# Mutating a minibinder against a Bacteroidota cupin

A phenylalanine stands out on one strand of the target, a cupin domain-containing protein from Bacteroidota. The starting 64-residue minibinder hydrogen-bonds to its backbone and gathers hydrophobic side chains around its ring.

Target sequence: MPGPAGVAVRTRVRHRQTNGQFSCIEGVLAPKTMGPAPHVHRELDELMHVLEGTVHVLVGTEVVEVRAGGLHFRPHGIPHTFWNSSPTAPARFLDMFFHQNLEDYLEELFTRLLPEAEHQGWSPNSPQLRARLDALNARYGIVEFHDQRAPLMRQYGLK

Starting binder: MKNYLISTDEEVVEFFKKYGRPKTDEEARELLKKVLAVIENDFESFDDWDDDDDDEYSDFIIGF

Predicted complex (target, then binder):
């Protein structure tokens, strides 16, 4: 099972290993879990490959079901998010990042920023955490639509 | 393709060329080969792998 927050990520391939062309992470979503809040990348293109379970992707205005074995391309400039609607099974996937070292963003987020927020006791909505997230997102060309997370989670029955 | 679901390798090549880099067919197909090798877990097929790198990769990180 994925950990308590329902999302796990590990880096499989860094950009330097492909002569700067792309990187790859492996992700796991617990049952009924949304991954990132809805967001858009200025430069990053992504290719998702689902290894186990099913991932739903909201891309622009479309919701797409990506089953195990499936591929889904997300070009820069298009708002998106993704989630696992299964009540019982995790979803496992590869996400490949082109043009930008998003694996470094994820490492900073998961290994430094979020643990610091937990250590400080910052709530998910605290201005201290929001400021840190906004600064990190800006460095990586990410615009987050954080107010859209909760309504979408309610709409699709996510926790 | 409004939903960006991919059914074929050729569609991947066309998406690379339309949205990303590289822009030439030859370069896009070379990129696809590397992508497929990663999907098949065959890293040793890349000539430019950095095999001296023992920097820590993130283990599974729990949380939002």
């Amino acid at each position: 099972m994925p950990g308590p927050a329902g999302v796990a990520v590990r880096t499989r391939v860094r950009h330097r290993q492909t002569n700067g062309q792309f990187s790859c992470i492996e992700g796991v979503l617990a049952p009924k879990t949304m991954g990132p809040a809805p967001h858009v990348h200025r430069e990053l293109d992504e290719l998702m490959h689902v290894l186990e379970g099913t991932v739903h992707v909201l891309v622009g205005t479309e919701v797409v079901e990506v089953r195990a074995g499936g591929l889904h391309f997300r070009p820069h400039g298009i708002p998106h998010t993704f989630w696992n609607s299964s009540p019982t099974a995790p979803a496992r996937f590869l996400d490949m990042f082109f043009h930008q070292n998003l694996e470094d963003y994820l490492e900073e987020l998961f290994t430094r920023l979020l643990p610091e927020a937990e250590h400080q006791g910052w709530s998910p909505n605290s201005p201290q955490l929001r400021a840190r997230l906004d600064a990190l997102n800006a460095r990586y060309g990410i615009v987050e639509f954080h107010d859209q997370r909760a309504p979408l989670m309610r709409q699709y029955g996510l926790k | 393709m409004k939903n960006y679901l991919i059914s074929t390798d050729e569609e991947v090549v066309e998406f690379f060329k339309k949205y990303g880099r590289p822009k030439t067919d030859e370069e896009a197909r070379e990129l696809l080969k590397k992508v497929l090798a990663v999907i098949e877990n065959d890293f040793e097929s890349f000539d430019d792998w950095d095999d001296d790198d023992d920097d820590e990769y993130s283990d599974f990180i729990i949380g939002f």

All structures here are computed, and every verdict on binding comes from a prediction of the interface, not a measurement. Each step mutates the parent, meaning the best binder so far. Residues belong to the binder unless assigned to the target.

## Step 1: phenylalanine in place of Tyr4, tyrosine in place of Lys34, histidine in place of Ile39

These mutations are predicted to be very harmful. In the parent, loop residue Tyr4 lies against the target's His72 and Pro75. On helix 2, Lys34 hydrogen-bonds to target Gln21, and Ile39 meets target His49 and Met96. Polar histidine may suit that last patch poorly, but the variant cannot be placed reliably.

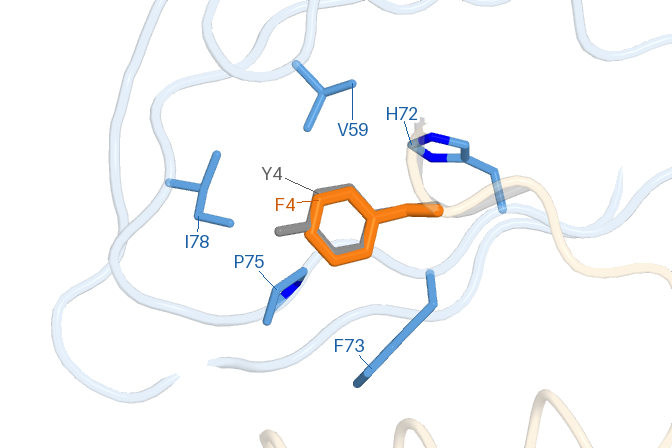
Phenylalanine (orange) in place of Tyr4 (gray), with target His72, Phe73 and Pro75 (blue). Only one of the repeated predictions is pictured each time, with dashes for its possible hydrogen bonds; the text follows the consensus of the predictions, so the two can differ.

## Step 2: glutamine in place of Tyr4, tryptophan in place of Tyr57

The pair is expected to hurt badly, and yields no trustworthy pose. Glutamine removes the ring lying against target Pro75 and Ile78. Tryptophan may forfeit the hydrogen bond from loop residue Tyr57 to target Gln17.

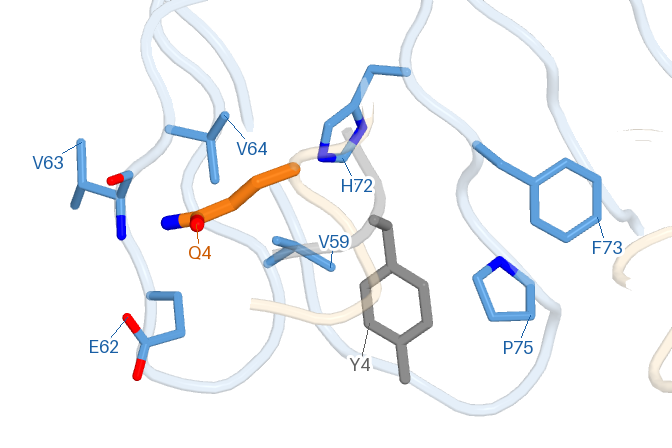
Glutamine in place of Tyr4, overlaid on the parent's pose, with target Val59, His72 and Pro75.

## Step 3: methionine in place of Val35, threonine in place of Ile39, aspartate in place of Phe60

Severe harm is predicted. Val35 and Ile39 normally cover target Met96, while strand residue Phe60 touches target Val9 and Glu26. Threonine could weaken the nonpolar cover and aspartate could repel the glutamate, though the new geometry is uncertain.

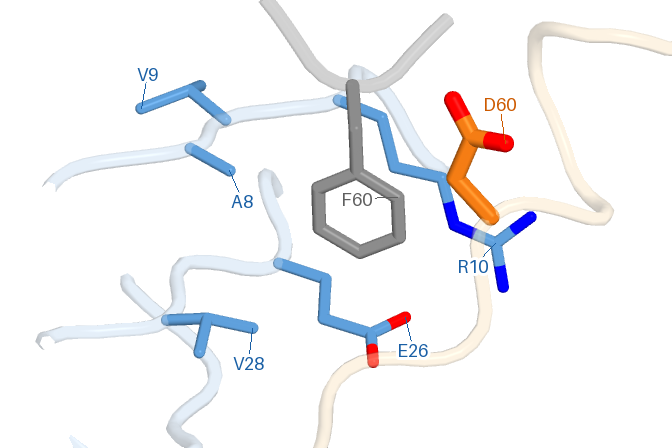
Aspartate in place of Phe60, overlaid on the parent's pose, with target Val9, Arg10 and Glu26.

## Step 4: tyrosine in place of Ile6, valine in place of Asp59

Together these are expected to hurt greatly. Loop residue Ile6 pairs its backbone with target Leu71 and nestles against target Phe73, whereas Asp59 only grazes the surface. Tyrosine may be too bulky here, but no dependable pose confirms it.

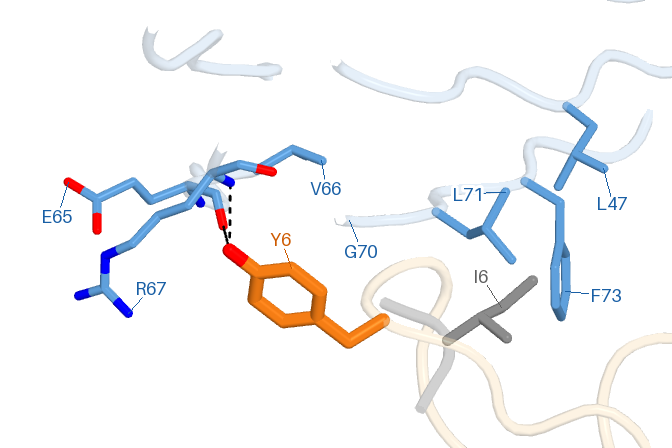
Tyrosine in place of Ile6, with target Leu47, Leu71 and Phe73.

## Step 5: methionine in place of Leu5, tyrosine in place of Asp50, phenylalanine in place of Tyr57

These loop mutations are predicted to be harmful, leaving the pose unresolved. Leu5 rests on target Val64 and Val66, and Asp50 has no lasting partner. Flexible methionine may fit less snugly, and phenylalanine lacks a hydroxyl to offer target Gln17.

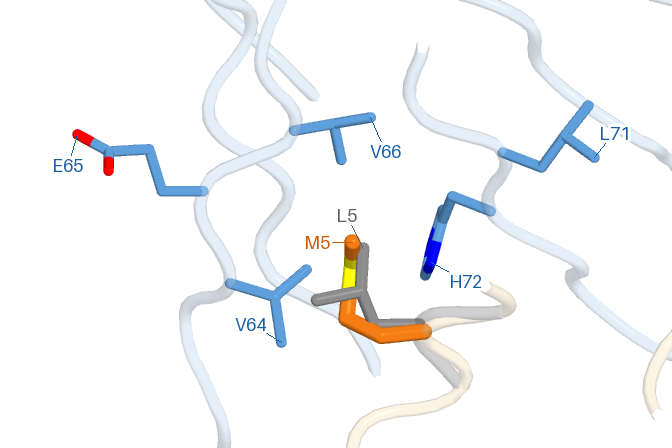
Methionine in place of Leu5, with target Val64 and Val66.

## Step 6: methionine in place of Leu5, phenylalanine in place of Asn41, tyrosine in place of Ile62

This set is expected to hurt severely. Besides altering Leu5 again, it probably removes the hydrogen bond from Asn41 to target Arg12, and it enlarges a strand residue that only brushes target Val7. With no reliable pose, the cause stays open.

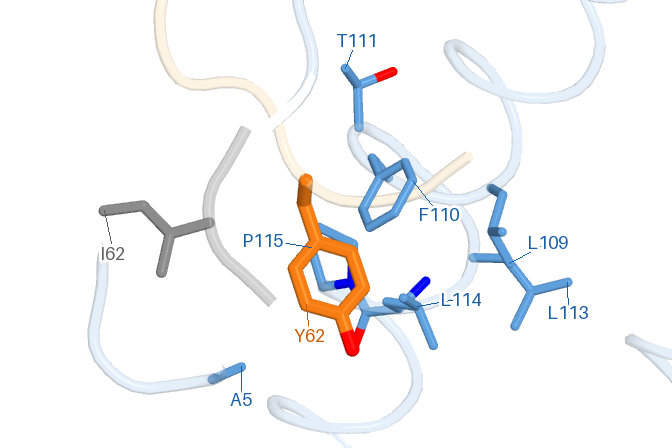
Tyrosine in place of Ile62, overlaid on the parent's pose, with target Ala5, Phe110 and Leu114.

## Step 7: tyrosine in place of Lys34, phenylalanine in place of Ile61, methionine in place of Ile62

The combination is predicted to be very harmful. Ile61 pairs its backbone with target Val9 and leans on target Phe110 and Thr111. New rings might disturb that fit or the bond from Lys34 to target Gln21, but the modelled complex is too uncertain to tell.

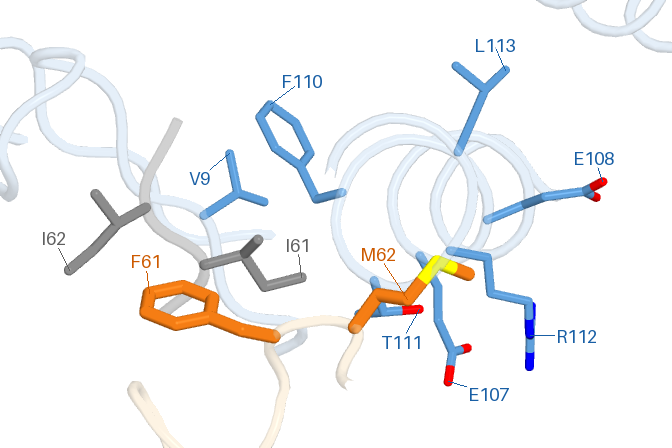
Phenylalanine in place of Ile61 and methionine in place of Ile62, overlaid on the parent's pose, with target Val9, Phe110 and Thr111.

## Step 8: valine in place of Phe15, isoleucine in place of Asp59

This pair is expected to help, and both mutations enter the parent. On helix 1, Val15 keeps the contact with target Phe73. Asp59 only skimmed target Val9 and Arg10, whereas Ile59 lies against target Glu107, where an uncharged residue plausibly fits better than an acid. Tyr4 also gains packing against target Phe73. Neither mutation can be credited alone.

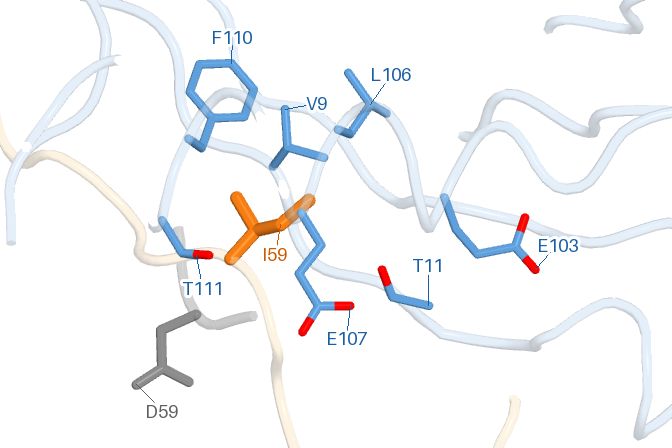
Isoleucine in place of Asp59, with the old binder overlaid on the new pose beside target Val9, Glu107 and Thr111.

## Step 9: valine in place of Ile6, phenylalanine in place of Val15

Harm is predicted here. Val6 keeps the backbone bond to target Leu71 but no longer reaches target Phe73, against which Tyr4 also stops packing. The restored Phe15 still touches that ring, and either mutation could be responsible.

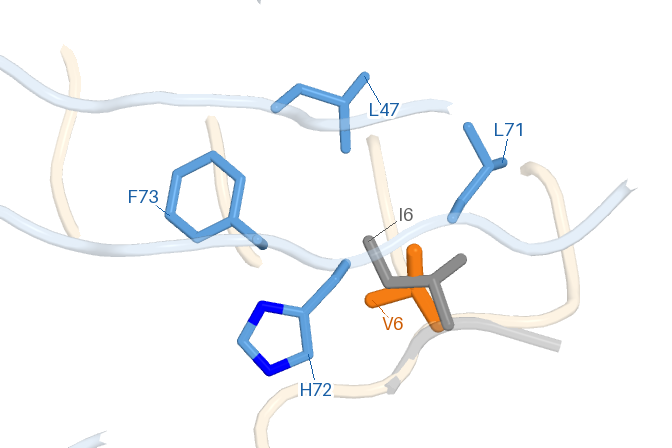
Valine in place of Ile6, with target Leu71 and Phe73.

## Step 10: lysine in place of Arg21, aspartate in place of Leu31, valine in place of Ile39

These are expected to hurt badly, and no credible pose emerges. Leu31, on helix 2, sits against target Phe22 and Phe98, where burying a charge is probably costly. The others shorten side chains that meet target His99 and Met96.

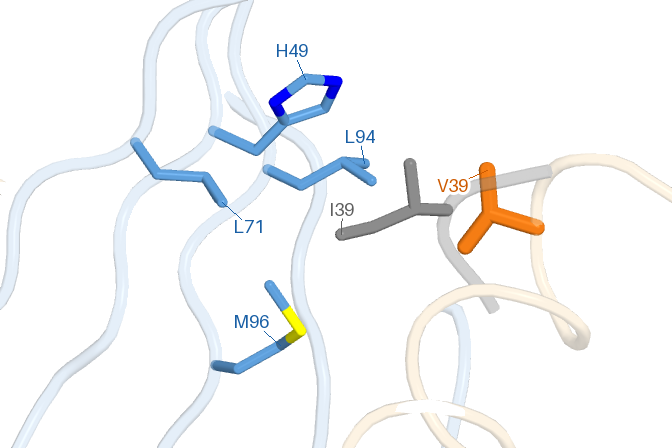
Valine in place of Ile39, overlaid on the parent's pose, with target His49 and Met96.

## Step 11: tyrosine in place of Asn3, leucine in place of Asp50

The prediction is strongly harmful. Asn3 touches target Glu62 and Val64, and its backbone bonds to target His72. Tyr3 makes only glancing contact in a shifted pose. Position 50 stays unengaged, so disruption of the N-terminal loop seems the likelier cause.

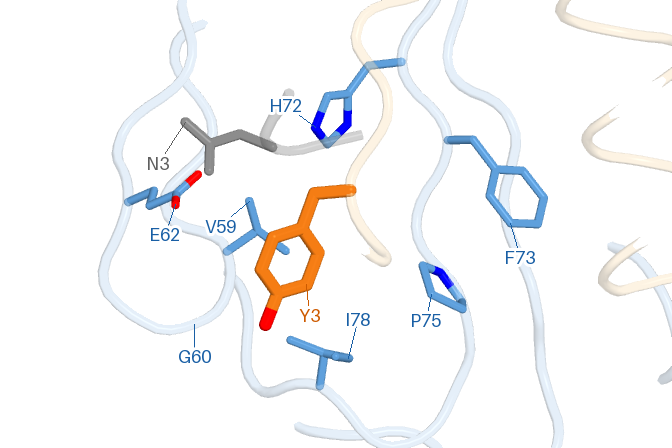
Tyrosine in place of Asn3, with target Glu62, His72 and Pro75.

## Step 12: arginine in place of Lys34, leucine in place of Asp42, serine in place of Glu56

This trio is predicted to be very harmful. Arg34 keeps the bond to target Gln21 and adds one to the backbone of target Thr18, Leu42 reaches target Arg12 and Leu94, and Ser56 stays marginal. These gains do not explain the result, although the binder shifts and Phe43 leaves target Val13.

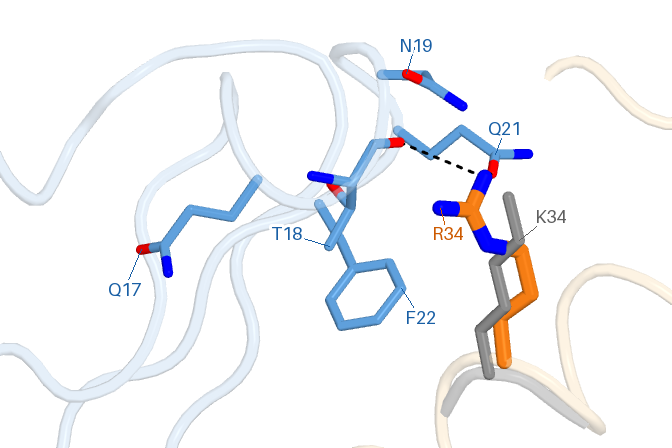
Arginine in place of Lys34, with target Thr18, Gln21 and Phe22.

## Step 13: leucine in place of Trp49, lysine in place of Ile61

The mutations are predicted to be harmless but bring no gain, so the parent stays. As the pose shifts, loop position 49 trades target Gln17 and Thr18 for target Arg10. Lys61 finds no steady partner, but Ile61 is only loosely engaged in this parent, so perhaps little is lost.

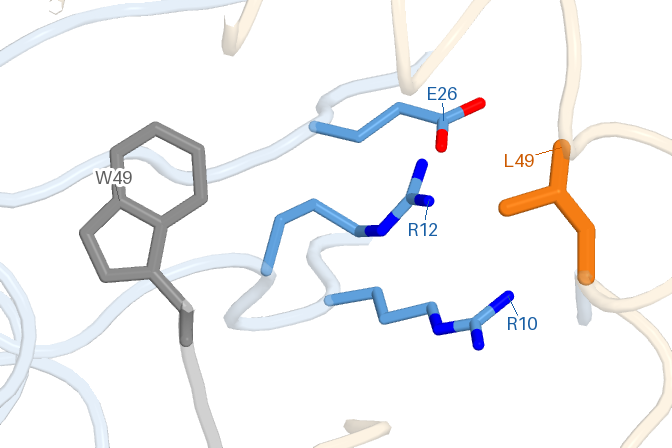
Leucine in place of Trp49, with the old binder overlaid on the new pose beside target Arg10, Arg12 and Glu26.

## Step 14: alanine in place of Ile6, tyrosine in place of Trp49

Great harm is expected. Ala6 retains the backbone bond but loses the packing against target Leu71 and Phe73, suggesting that a methyl group is too small. Tyr49 moves to target Arg16 and may also contribute.

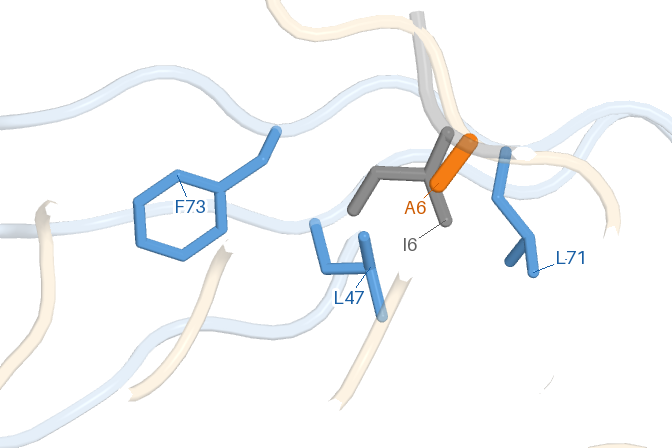
Alanine in place of Ile6, with target Leu47, Leu71 and Phe73.

## Step 15: isoleucine in place of Arg21, glutamate in place of Asp48, glycine in place of Ser58

The set is predicted to be helpful, and all three are carried forward. Loop residue Arg21 meets only target His99, while Ile21 also reaches the target's Asp45, Phe73 and Phe98. A branched hydrocarbon plausibly suits this largely aromatic patch, even as Ile6 loses touch with target Phe73. Glu48 and Gly58 make little or no contact, though indirect effects remain possible.

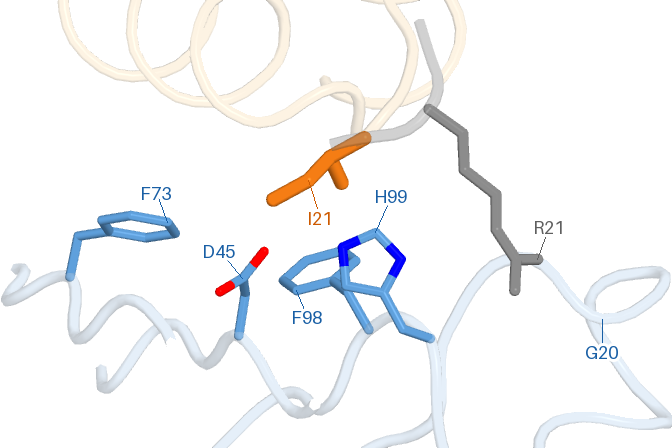
Isoleucine in place of Arg21, with target Asp45, Phe73, Phe98 and His99.

## Step 16: leucine in place of Lys34 and of Phe43

The two leucines are expected to hurt. Leu34 still touches target Phe22, but its side chain cannot hydrogen-bond to target Gln21. Position 43 has no steady contact before or after. The pose also shifts, parting Ile61 from target Phe110.

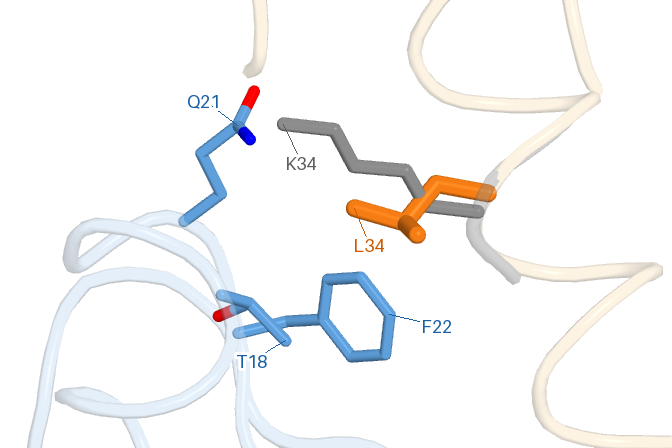
Leucine in place of Lys34, with target Thr18, Gln21 and Phe22.

## Step 17: isoleucine in place of Val38, aspartate in place of Tyr57, valine in place of Ile62

These are predicted to be highly harmful. Val38, on helix 2, fits against target Val13, Phe22 and Cys24, while the other two hardly engage. A larger side chain might crowd that spot, but the variant's placement is unreliable.

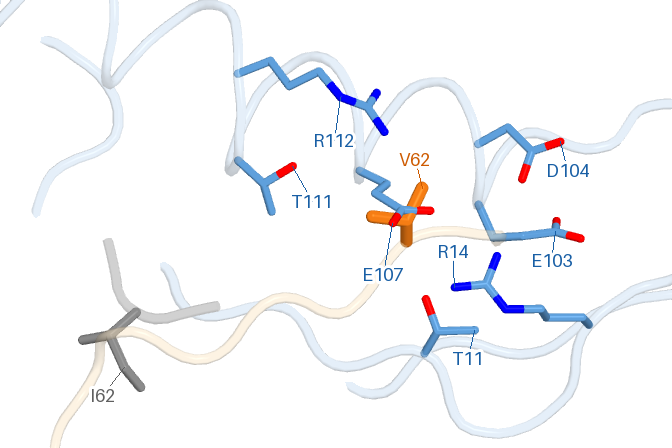
Valine in place of Ile62, overlaid on the parent's pose, with target Thr11, Glu107 and Thr111.

## Step 18: isoleucine in place of Leu5, asparagine in place of Ile21

This pair is expected to hurt greatly. Asn21 keeps only target His99, consistent with the neighbouring rings preferring a nonpolar partner. However, Ile5 also trades target Val66 for target His72 and the pose shifts, so the blame cannot be divided.

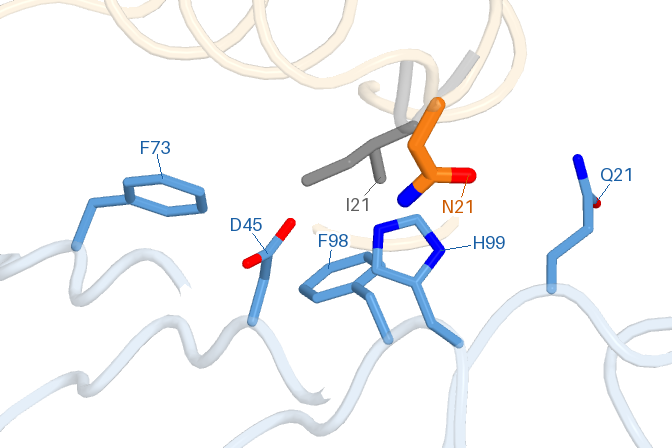
Asparagine in place of Ile21, with target Phe73, Phe98 and His99.

## The resulting design

The best binder overall comes from step 15: MKNYLISTDEEVVEVFKKYGIPKTDEEARELLKKVLAVIENDFESFDEWDDDDDDEYGIFIIGF

It carries Val15 and Ile59 from step 8, plus Ile21, Glu48 and Gly58. Its interface is confidently modelled and predicted to be far better than the starting one.

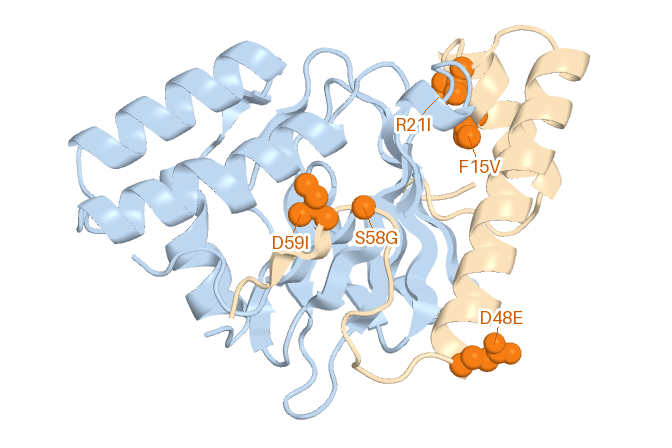
The final complex, with the target pale blue, the binder pale orange and side chains that differ from the start as orange spheres.

## What this target wants

The predictions favor nonpolar cover over the target's strands. Val15, Tyr19 and Ile21 surround target Phe73, while Phe16, Ile21 and Leu31 meet target Phe98. Aliphatic Val35, Val38 and Ile39 extend the cover across target Phe22 and Met96.

They also favor an N-terminal loop held by backbone hydrogen bonds at Asn3, Tyr4 and Ile6, with a ring at position 4, leucine at 5 and isoleucine at 6. Polar links come from Lys34 to target Gln21 and from a salt bridge between Asp42 and target Arg12, despite the like charge of target Glu26 nearby. Ile59 and Ile61 rest on the target's helix at Thr111 and Phe110, although contacts in this tail vary between models.

Because mutations always come in groups, the cautions are inferences. The predictions disfavor polar residues at 21, 31 and 39, smaller or much bulkier ones at 6, and extra contacts that come at the cost of established packing.